# Shaping a minibinder for an EfeO-type cupredoxin-like domain

The target is an EfeO-type cupredoxin-like domain-containing protein from Rheinheimera. Its site consists of glutamate-rich strands bordered by loops that expose proline, leucine and aromatic side chains.

Target sequence: MSLALPVLAEPALFELQIKDHLFHPSVLYVPAGEKIKLQVLNQDPSPEEFESFSLNREKVILGNGKATLFIGPLQPGRYHFFGEYNPDSAQGVLIALPEAQWQQRRADNAN

The starting binder, a helical protein of 74 residues: QPPLSAEEKYRAFFAFRFTVTLFVEGQVSESAIAQLRAAIGRLSPRERALLAEVLANPGLYDRYRAEMKREAAQ

Folding the sequences together gives this model.
């Protein structure tokens, strides 16, 4: 038996893109109760900042750049976010789903 | 004079955070400097004054952000 530790549980990876001063998707579903990794890919030449008061996160993303955030574990709920450089257009919500609802959503979307 | 709107504060605070990202977190490049220059260039005089204030005293930035977070929670 390998003494390799059980693989450190890598946080589940989620992706947001910024294009035309909008977040894609504007509604992002994630599992509650576990840490997640969020990559934000800025497809615009202008910079942006992922900003969320409820997540207590702010992160600048250079134009044509990317940034990584670690979030959670979250309680189930809705967590609004916006782009601080283009707040009128760059809006979104992260929805943390309880485990049962998360697993059901994954089963429904597996196809 | 009316107080600065949330959006006016956002523009100044973004420029502050971008400055920190470039020079403190080590993401300087020709492209990043051009982007910062553009972000500063769109600021009004009142927004530039706020940027200068928080650059001179980063503790004020933290207090202003905490205030905005409280207001958003109402």
């Amino acid at each position: 038996m390998s003494l390799a530790l059980p693989v450190l549980a890598e946080p589940a990876l989620f992706e947001l893109q910024i294009k035309d001063h909008l977040f894609h998707p504007s509604v992002l579903y994630v599992p509650a109760g576990e840490k997640i990794k969020l990559q934000v890919l800025n497809q615009d030449p202008s910079p942006e900042e992922f900003e969320s008061f409820s997540l207590n996160r702010e992160k600048v993303i250079l134009g044509n750049g990317k940034a990584t955030l670690f979030i959670g574990p979250l309680q189930p709920g809705r967590y609004h976010f916006f782009g601080e450089y283009n707040p009128d257009s760059a809006q979104g919500v992260l929805i943390a789903l309880p485990e049962a609802q998360w697993q059901q959503r994954r089963a429904d979307n597996a196809n | 004079q009316p107080p600065l709107s949330a959006e006016e504060k956002y523009r100044a605070f973004f420029a502050f955070r971008f400055t920190v990202t470039l020079f403190v977190e080590g993401q300087v490049s020709e492209s990043a400097i051009a982007q910062l220059r553009a972000a500063i260039g769109r600021l009004s005089p009142r927004e530039r004054a706020l940027l200068a204030e928080v650059l001179a005293n980063p503790g004020l930035y933290d207090r202003y952000r905490a205030e905005m977070k409280r207001e958003a929670a109402q």

The target's Glu49, Glu51, Glu58 and Glu84 make the site acidic, while its Pro47, Phe53, Val60, Leu62 and Tyr85 offer nonpolar surface. The binder meets them with helices 1, 2 and 4. All structures and binding effects here are computed predictions, not experimental measurements. Each variant is built from and compared with the working design, meaning the best so far.

## Design 1: Q35L and R65H

Binder Gln35, on helix 2, lies against target Pro47 and hydrogen-bonds to the Gly63 backbone. Binder Arg65, on helix 4, forms salt bridges with target Glu51, Glu58 and Glu84. Following Q35L and R65H, the binder is predicted to bind far more weakly. No reliable pose emerges. Lost polar contacts may be responsible, but the replacements cannot be judged separately, and neither is kept.

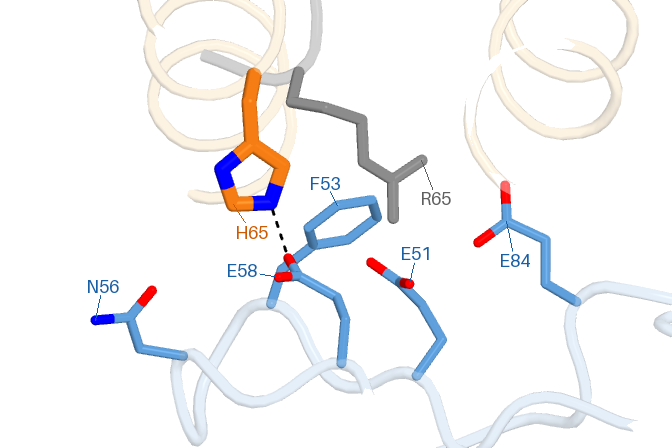
R65H near target Glu51, Glu58 and Glu84, with the old side chain gray, the new one orange and target residues blue. Throughout, dashed lines are the polar contacts of just the one model drawn; the text follows the consensus of the predictions, so the two can differ.

## Design 2: E25I and A39Q

Binder Glu25, on helix 1, only grazes target Lys59, while Ala39 on helix 2 rests against target Tyr85. With E25I and A39Q present, the binder's hold is expected to loosen greatly. The complex becomes uncertain, leaving no contacts to explain why, and the starting sequence stays.

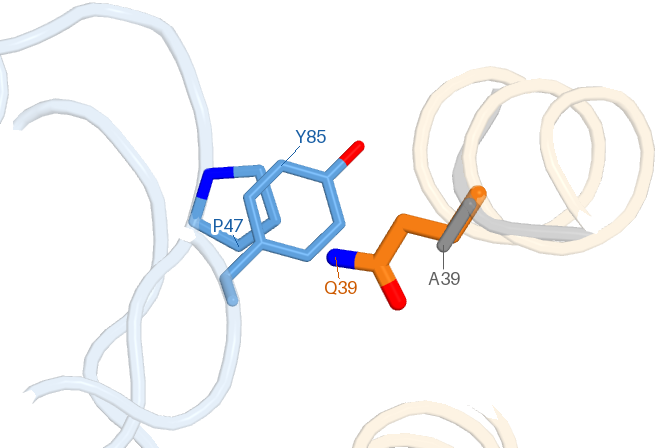
A39Q laid onto the earlier pose, beside target Pro47 and Tyr85.

## Design 3: F18S and R65K

Binder Phe18, on helix 1, covers target Pro47, Val60 and Leu62, and binder Arg65 pairs with the target's glutamates. Computed against the working design, F18S with R65K is strongly negative for binding and is dropped. The binder has no dependable placement. Serine gives up nonpolar surface, and lysine keeps the charge without arginine's hydrogen-bonding geometry; either could matter.

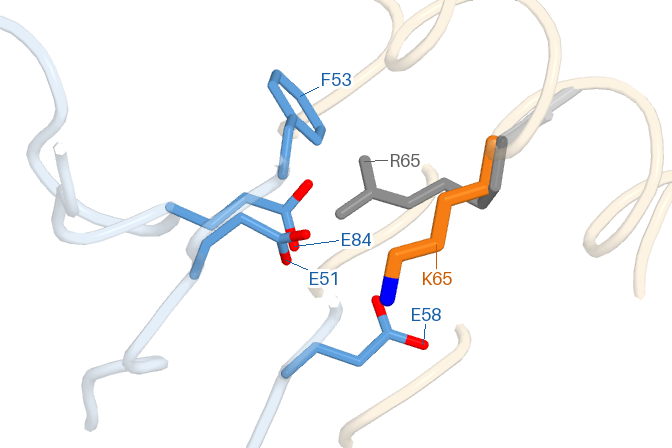
R65K overlaid on the earlier pose, among target Glu51, Glu58 and Glu84.

## Design 4: R17A and R42E

Binder Arg17, on helix 1, bridges to target Glu49 and Glu58. Arg42, on helix 2, leans on target Tyr85 and hydrogen-bonds to its backbone. The R17A and R42E variant binds worse in the prediction and is set aside. Ala17 scarcely reaches target Glu49 and Val60, Glu42 hydrogen-bonds to Tyr85, and binder Tyr10 leaves target Phe53. Both replacements make the binder more negative, which probably suits this acidic site poorly.

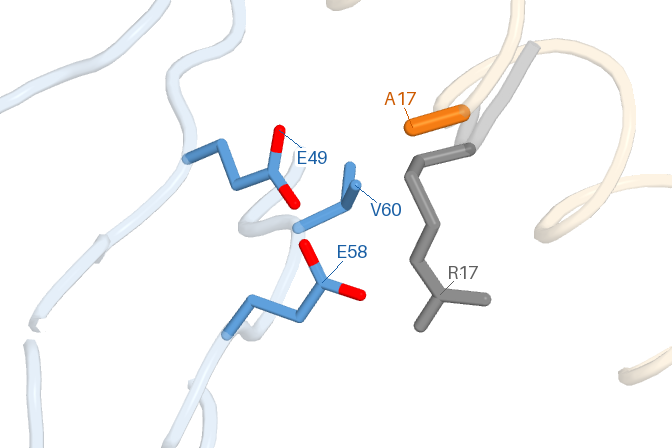
R17A with target Glu49, Glu58 and Val60.

## Design 5: F14E

Binder Phe14, on helix 1, nestles among target Pro47, Glu48, Glu49, Glu84 and Tyr85. Following F14E, modelled binding is far weaker, with no trustworthy pose. The likely cause is the exchange of a well-packed ring for a negative charge among glutamates. Phenylalanine stays.

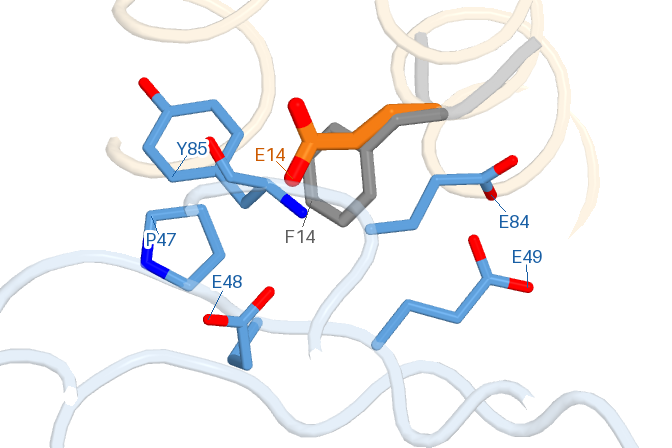
F14E laid onto the earlier pose, amid target Pro47, Glu48, Glu49, Glu84 and Tyr85.

## Design 6: Q35L and Y61N

Binder Gln35 hydrogen-bonds to the target's Gly63 backbone, and Tyr61, on helix 4, to target Glu58. Once Q35L and Y61N are present, the predicted hold loosens sharply, and both are discarded. No clear binding mode remains. Leucine's side chain cannot hydrogen-bond and asparagine has less reach than tyrosine, so either may contribute.

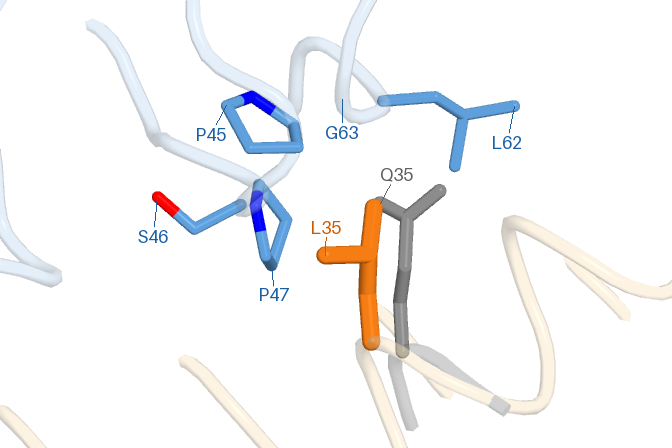
Q35L superimposed on the earlier pose, near target Pro47 and Gly63.

## Design 7: A32L

Binder Ala32, on helix 2, sets its methyl group against target Leu62. Compared with the working design, A32L is computed to be strongly negative for binding, so alanine remains. Leucine may fit this close contact badly, although without a reliable pose the cause is unresolved.

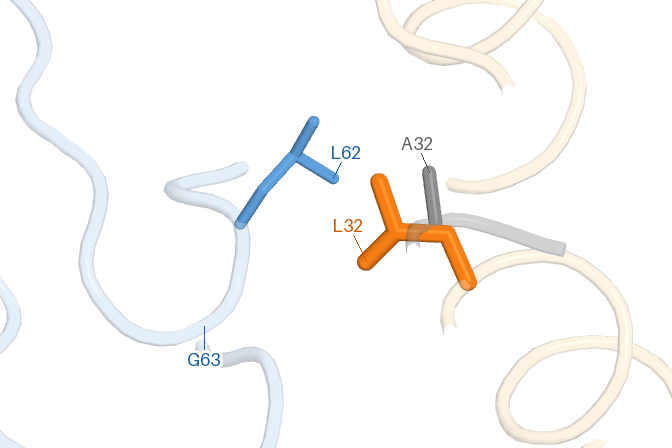
A32L beside target Leu62 and Gly63.

## Design 8: F18L and R65H

Binder Phe18 spans target Pro47, Val60 and Leu62, while binder Arg65 engages target Glu51, Glu58 and Glu84. The F18L and R65H variant is predicted to bind better and becomes the working design.

Leu18 keeps the Pro47 contact, and His65 hydrogen-bonds to Glu51. Meanwhile, binder Arg17 and Tyr61 lose their contacts with target Glu58, so the contacts do not explain the gain. R65H also appears in Design 1, which casts suspicion on Q35L there, but it is not shown to help by itself.

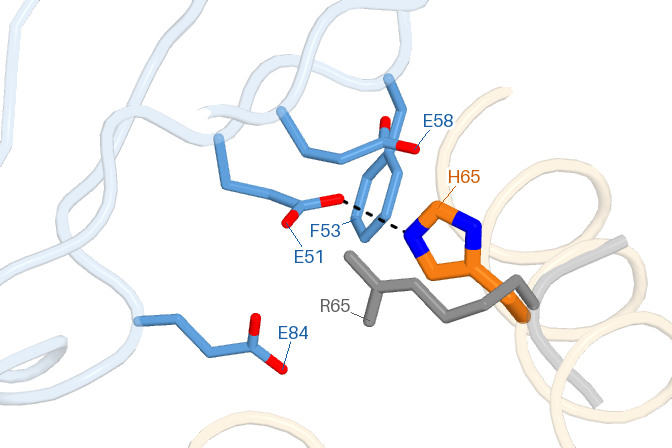
R65H with target Glu51, Phe53, Glu58 and Glu84.

## Design 9: F14Y and H65F

Binder Phe14 sits between target Pro47, Tyr85 and the nearby glutamates, and binder His65 hydrogen-bonds to target Glu51. Following F14Y and H65F, the binder is expected to bind far more weakly, and neither is retained. Its placement is uncertain. The added hydroxyl may be hard to accommodate at 14, or the loss of a polar partner for Glu51 may be costly.

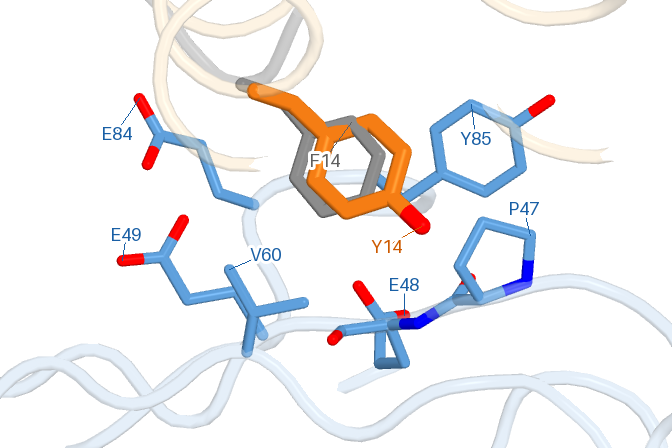
F14Y laid onto the earlier pose, near target Pro47, Glu49, Glu84 and Tyr85.

## Design 10: Y10R

Binder Tyr10, on helix 1, lies against target Phe82, Glu84 and Pro87. With Y10R present, the modelled hold tightens, and the replacement is carried forward.

Arg10 packs against Glu84 and forms a salt bridge with it, so better charge matching is the likely reason. Elsewhere, binder Arg17 regains packing with target Glu58, and binder His65 hydrogen-bonds to that glutamate. Binder Glu7 also no longer lies near target Asp88, which may ease repulsion.

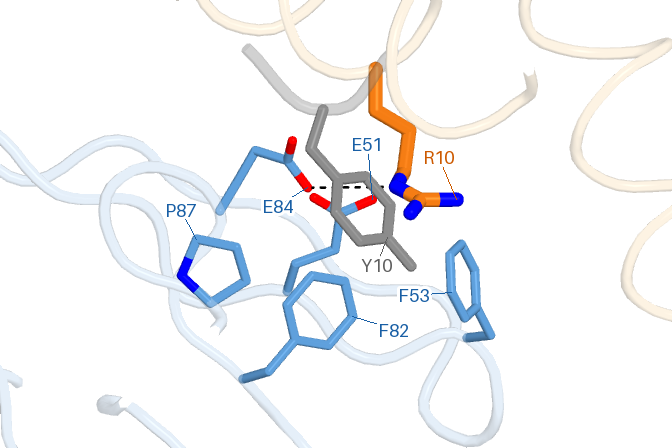
Y10R with target Phe82, Glu84 and Pro87.

## Design 11: A39V and H65R

Binder Ala39 now only brushes target Tyr85, and binder His65 hydrogen-bonds to target Glu58. Computed against the working design, A39V with H65R is positive for binding, and both are kept.

Val39 meets target Pro47 and Tyr85. The restored Arg65 forms salt bridges with target Glu51 and Glu58, lies along Phe53 and hydrogen-bonds to the target's Arg57 backbone. Binder Tyr61 also settles against Glu58. Fuller nonpolar packing and renewed charge pairing are both plausible contributors.

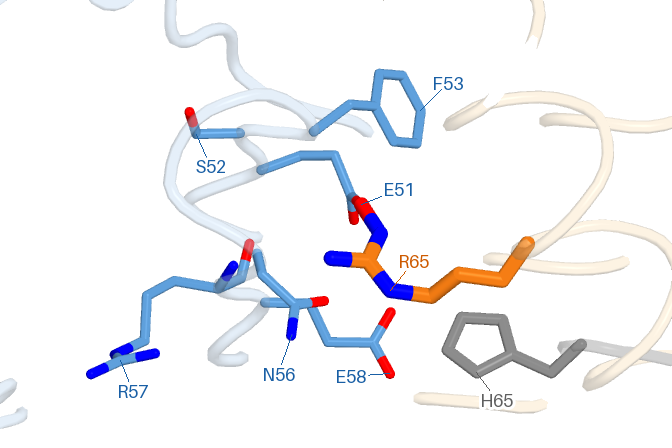
H65R among target Glu51, Phe53, Arg57 and Glu58.

## Design 12: A32W

Binder Ala32 still touches target Leu62. The A32W variant is predicted to bind worse and is not adopted. Trp32 keeps the Leu62 contact and binder Arg17 gains one with target Val60, so the contacts leave the loss unexplained. Size alone seems insufficient too, since the smaller leucine is more disruptive, albeit in an earlier background.

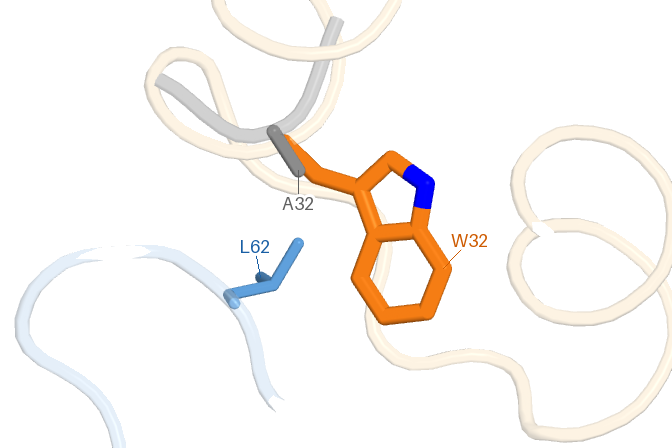
A32W beside target Leu62.

## Design 13: M68L

Binder Met68, on helix 4, rests on target Phe53. Following M68L, computed binding is weaker, so methionine stays. Leu68 makes no lasting target contact, binder Arg10 loses its packing with target Pro87, and binder Tyr61 and Arg65 lose theirs with target Glu58. Methionine's longer, flexible chain probably reaches the ring where branched leucine cannot.

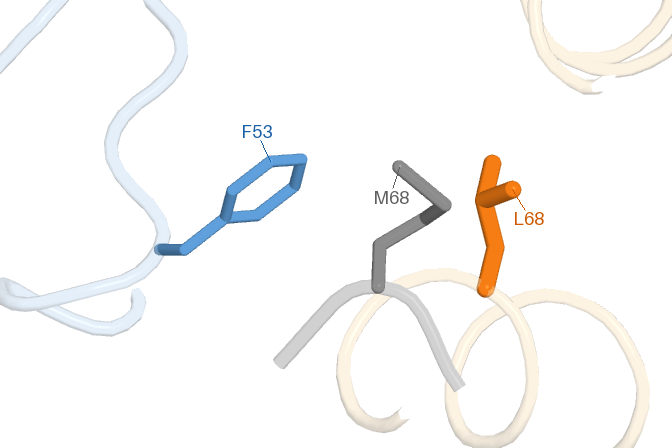
M68L beside target Phe53.

## Design 14: F14T and Q35T

Binder Phe14 packs broadly around target Pro47 and Tyr85, while binder Gln35 bonds to the target's Gly63 backbone. With F14T and Q35T in place, the hold is predicted to loosen severely, and the pair is rejected. No convincing complex forms. Threonine is probably too short to stand in for the ring, the amide or both.

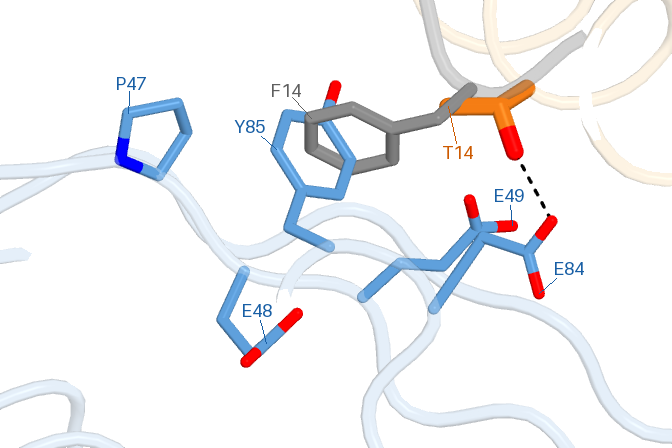
F14T with target Pro47, Glu48, Glu49, Glu84 and Tyr85.

## Design 15: R42V and K69V

Binder Arg42 hydrogen-bonds to target Tyr85. Lys69, on helix 4, lies against target Phe53 and hydrogen-bonds to Asn56. Relative to the working design, R42V with K69V is computed to favor binding, and both are carried forward.

Val42 hardly reaches Tyr85, whereas Val69 packs against Phe53 and Asn56. The old hydrogen bonds therefore seem dispensable. Compact packing at 69 may help, though neither valine is tested alone. The gain comes despite the removal of positive charge, suggesting that where charge sits matters more than its total.

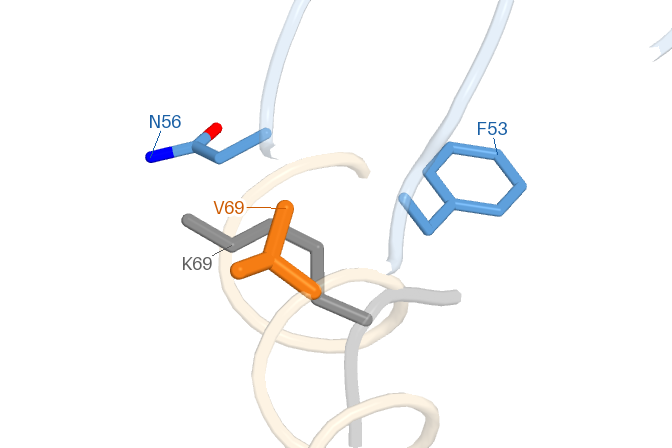
K69V with target Phe53 and Asn56.

## Design 16: A32L and Q35S

Binder Ala32 meets target Leu62, and binder Gln35, a helical turn away, meets target Pro47 and Gly63. The A32L and Q35S variant is expected to bind far worse and is dropped. It has no well-defined pose. A32L is damaging alone in Design 7, so the share owed to the shorter serine is unknown.

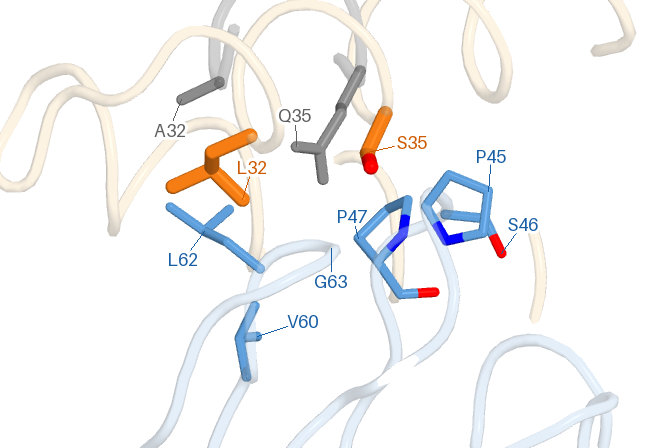
Q35S and A32L laid onto the earlier pose, near target Pro47, Leu62 and Gly63.

## Design 17: L18V

Binder Leu18 leans on target Pro47. Following L18V, the binder is predicted to bind about as strongly as before, and the working design keeps leucine. Val18 preserves the Pro47 contact, while binder Leu22 takes over from Ala32 against target Leu62. Either aliphatic side chain appears sufficient at 18.

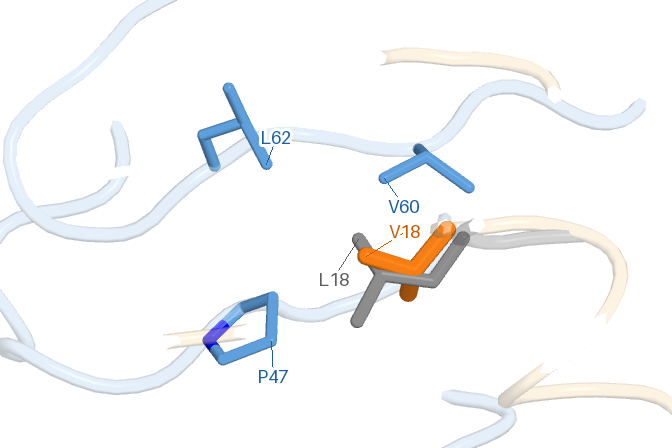
L18V with target Pro47, Val60 and Leu62.

## Design 18: F14W

Binder Phe14 touches both the target's Pro47 to Glu49 stretch and its Glu84 and Tyr85 loop. With F14W present, the modelled hold loosens, so phenylalanine is retained. Trp14 stays against Glu84 and Tyr85 and adds a backbone hydrogen bond with Tyr85, but loses the other stretch. The larger ring apparently cannot seat against both surfaces.

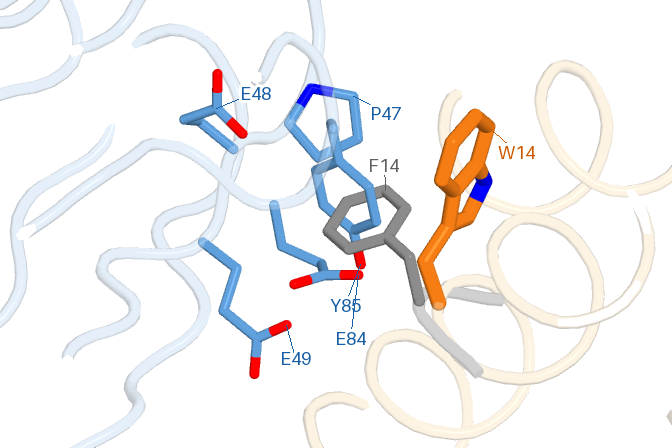
F14W among target Pro47, Glu48, Glu49, Glu84 and Tyr85.

## Design 19: Q35H and A72I

Binder Gln35 contacts target Pro47 and the Gly63 backbone, and Ala72, on helix 4, touches target Phe53 and Ser54. Computed against the working design, Q35H with A72I is strongly negative for binding, and neither is kept.

His35 lies against target Ser46 and Pro47 without the Gly63 hydrogen bond, and Ile72 retains only Phe53. Binder Thr21 and Leu22 gain contact with target Leu62, but binder Arg10, Phe14 and Val39 lose target Pro87, Glu48 and Pro47, respectively. This suggests a shift across the interface, which either replacement could cause.

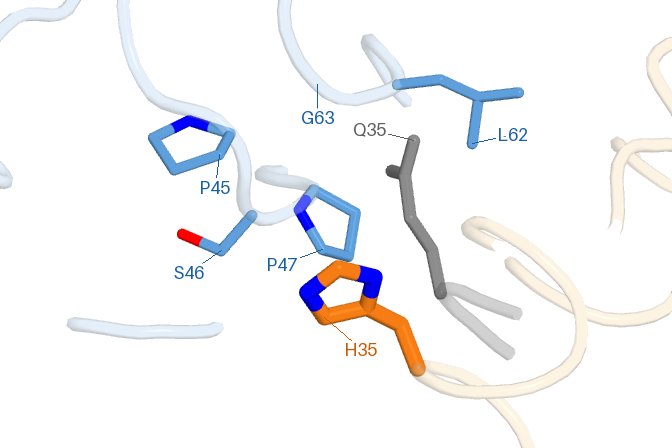
Q35H near target Ser46, Pro47 and Gly63.

## The best design and what the target wants

Design 15 ranks best overall and is predicted to bind far better than the start, with a confidently modelled interface. It carries Y10R, F18L, A39V, R42V and K69V, with position 65 back at arginine.

Final sequence: QPPLSAEEKRRAFFAFRLTVTLFVEGQVSESAIAQLRAVIGVLSPRERALLAEVLANPGLYDRYRAEMVREAAQ

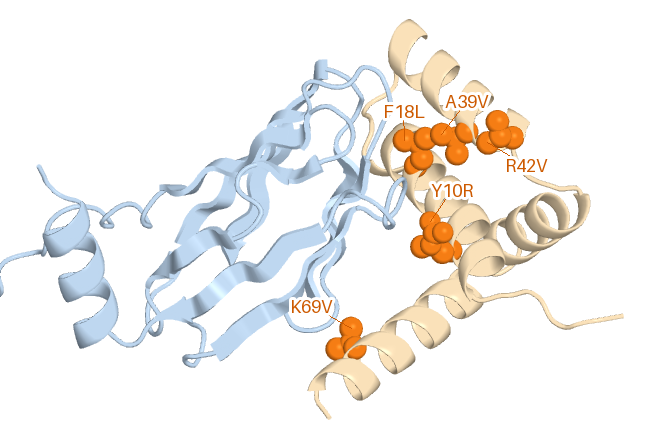
The final complex, with the target pale blue, the binder pale orange and side chains that differ from the start as orange spheres.

The predictions favor arginines placed against the target's glutamates. Binder Arg17 pairs with target Glu49 and Glu58, and binder Arg65 with target Glu51 and Glu58, alongside a hydrogen bond from binder Tyr61 to Glu58. Binder Arg10 lies against target Glu84 and Pro87, although its salt bridge is absent from the final model.

Around these charges, the models prefer closely fitted nonpolar side chains: phenylalanine at binder position 14, leucine or valine at 18 against target Pro47, and valine at 39 against Pro47 and Tyr85. Binder Met68, Val69 and Ala72 gather around target Phe53. By the target's Leu62 and Gly63 loop, they favor alanine at 32 and a hydrogen-bonding glutamine at 35, though that glutamine is only ever replaced alongside another residue.

The predictions argue against glutamate or tryptophan at 14, leucine or tryptophan at 32, and leucine at 68. Less directly, they also discourage giving up Gln35, or removing Arg17 while adding negative charge facing this acidic site.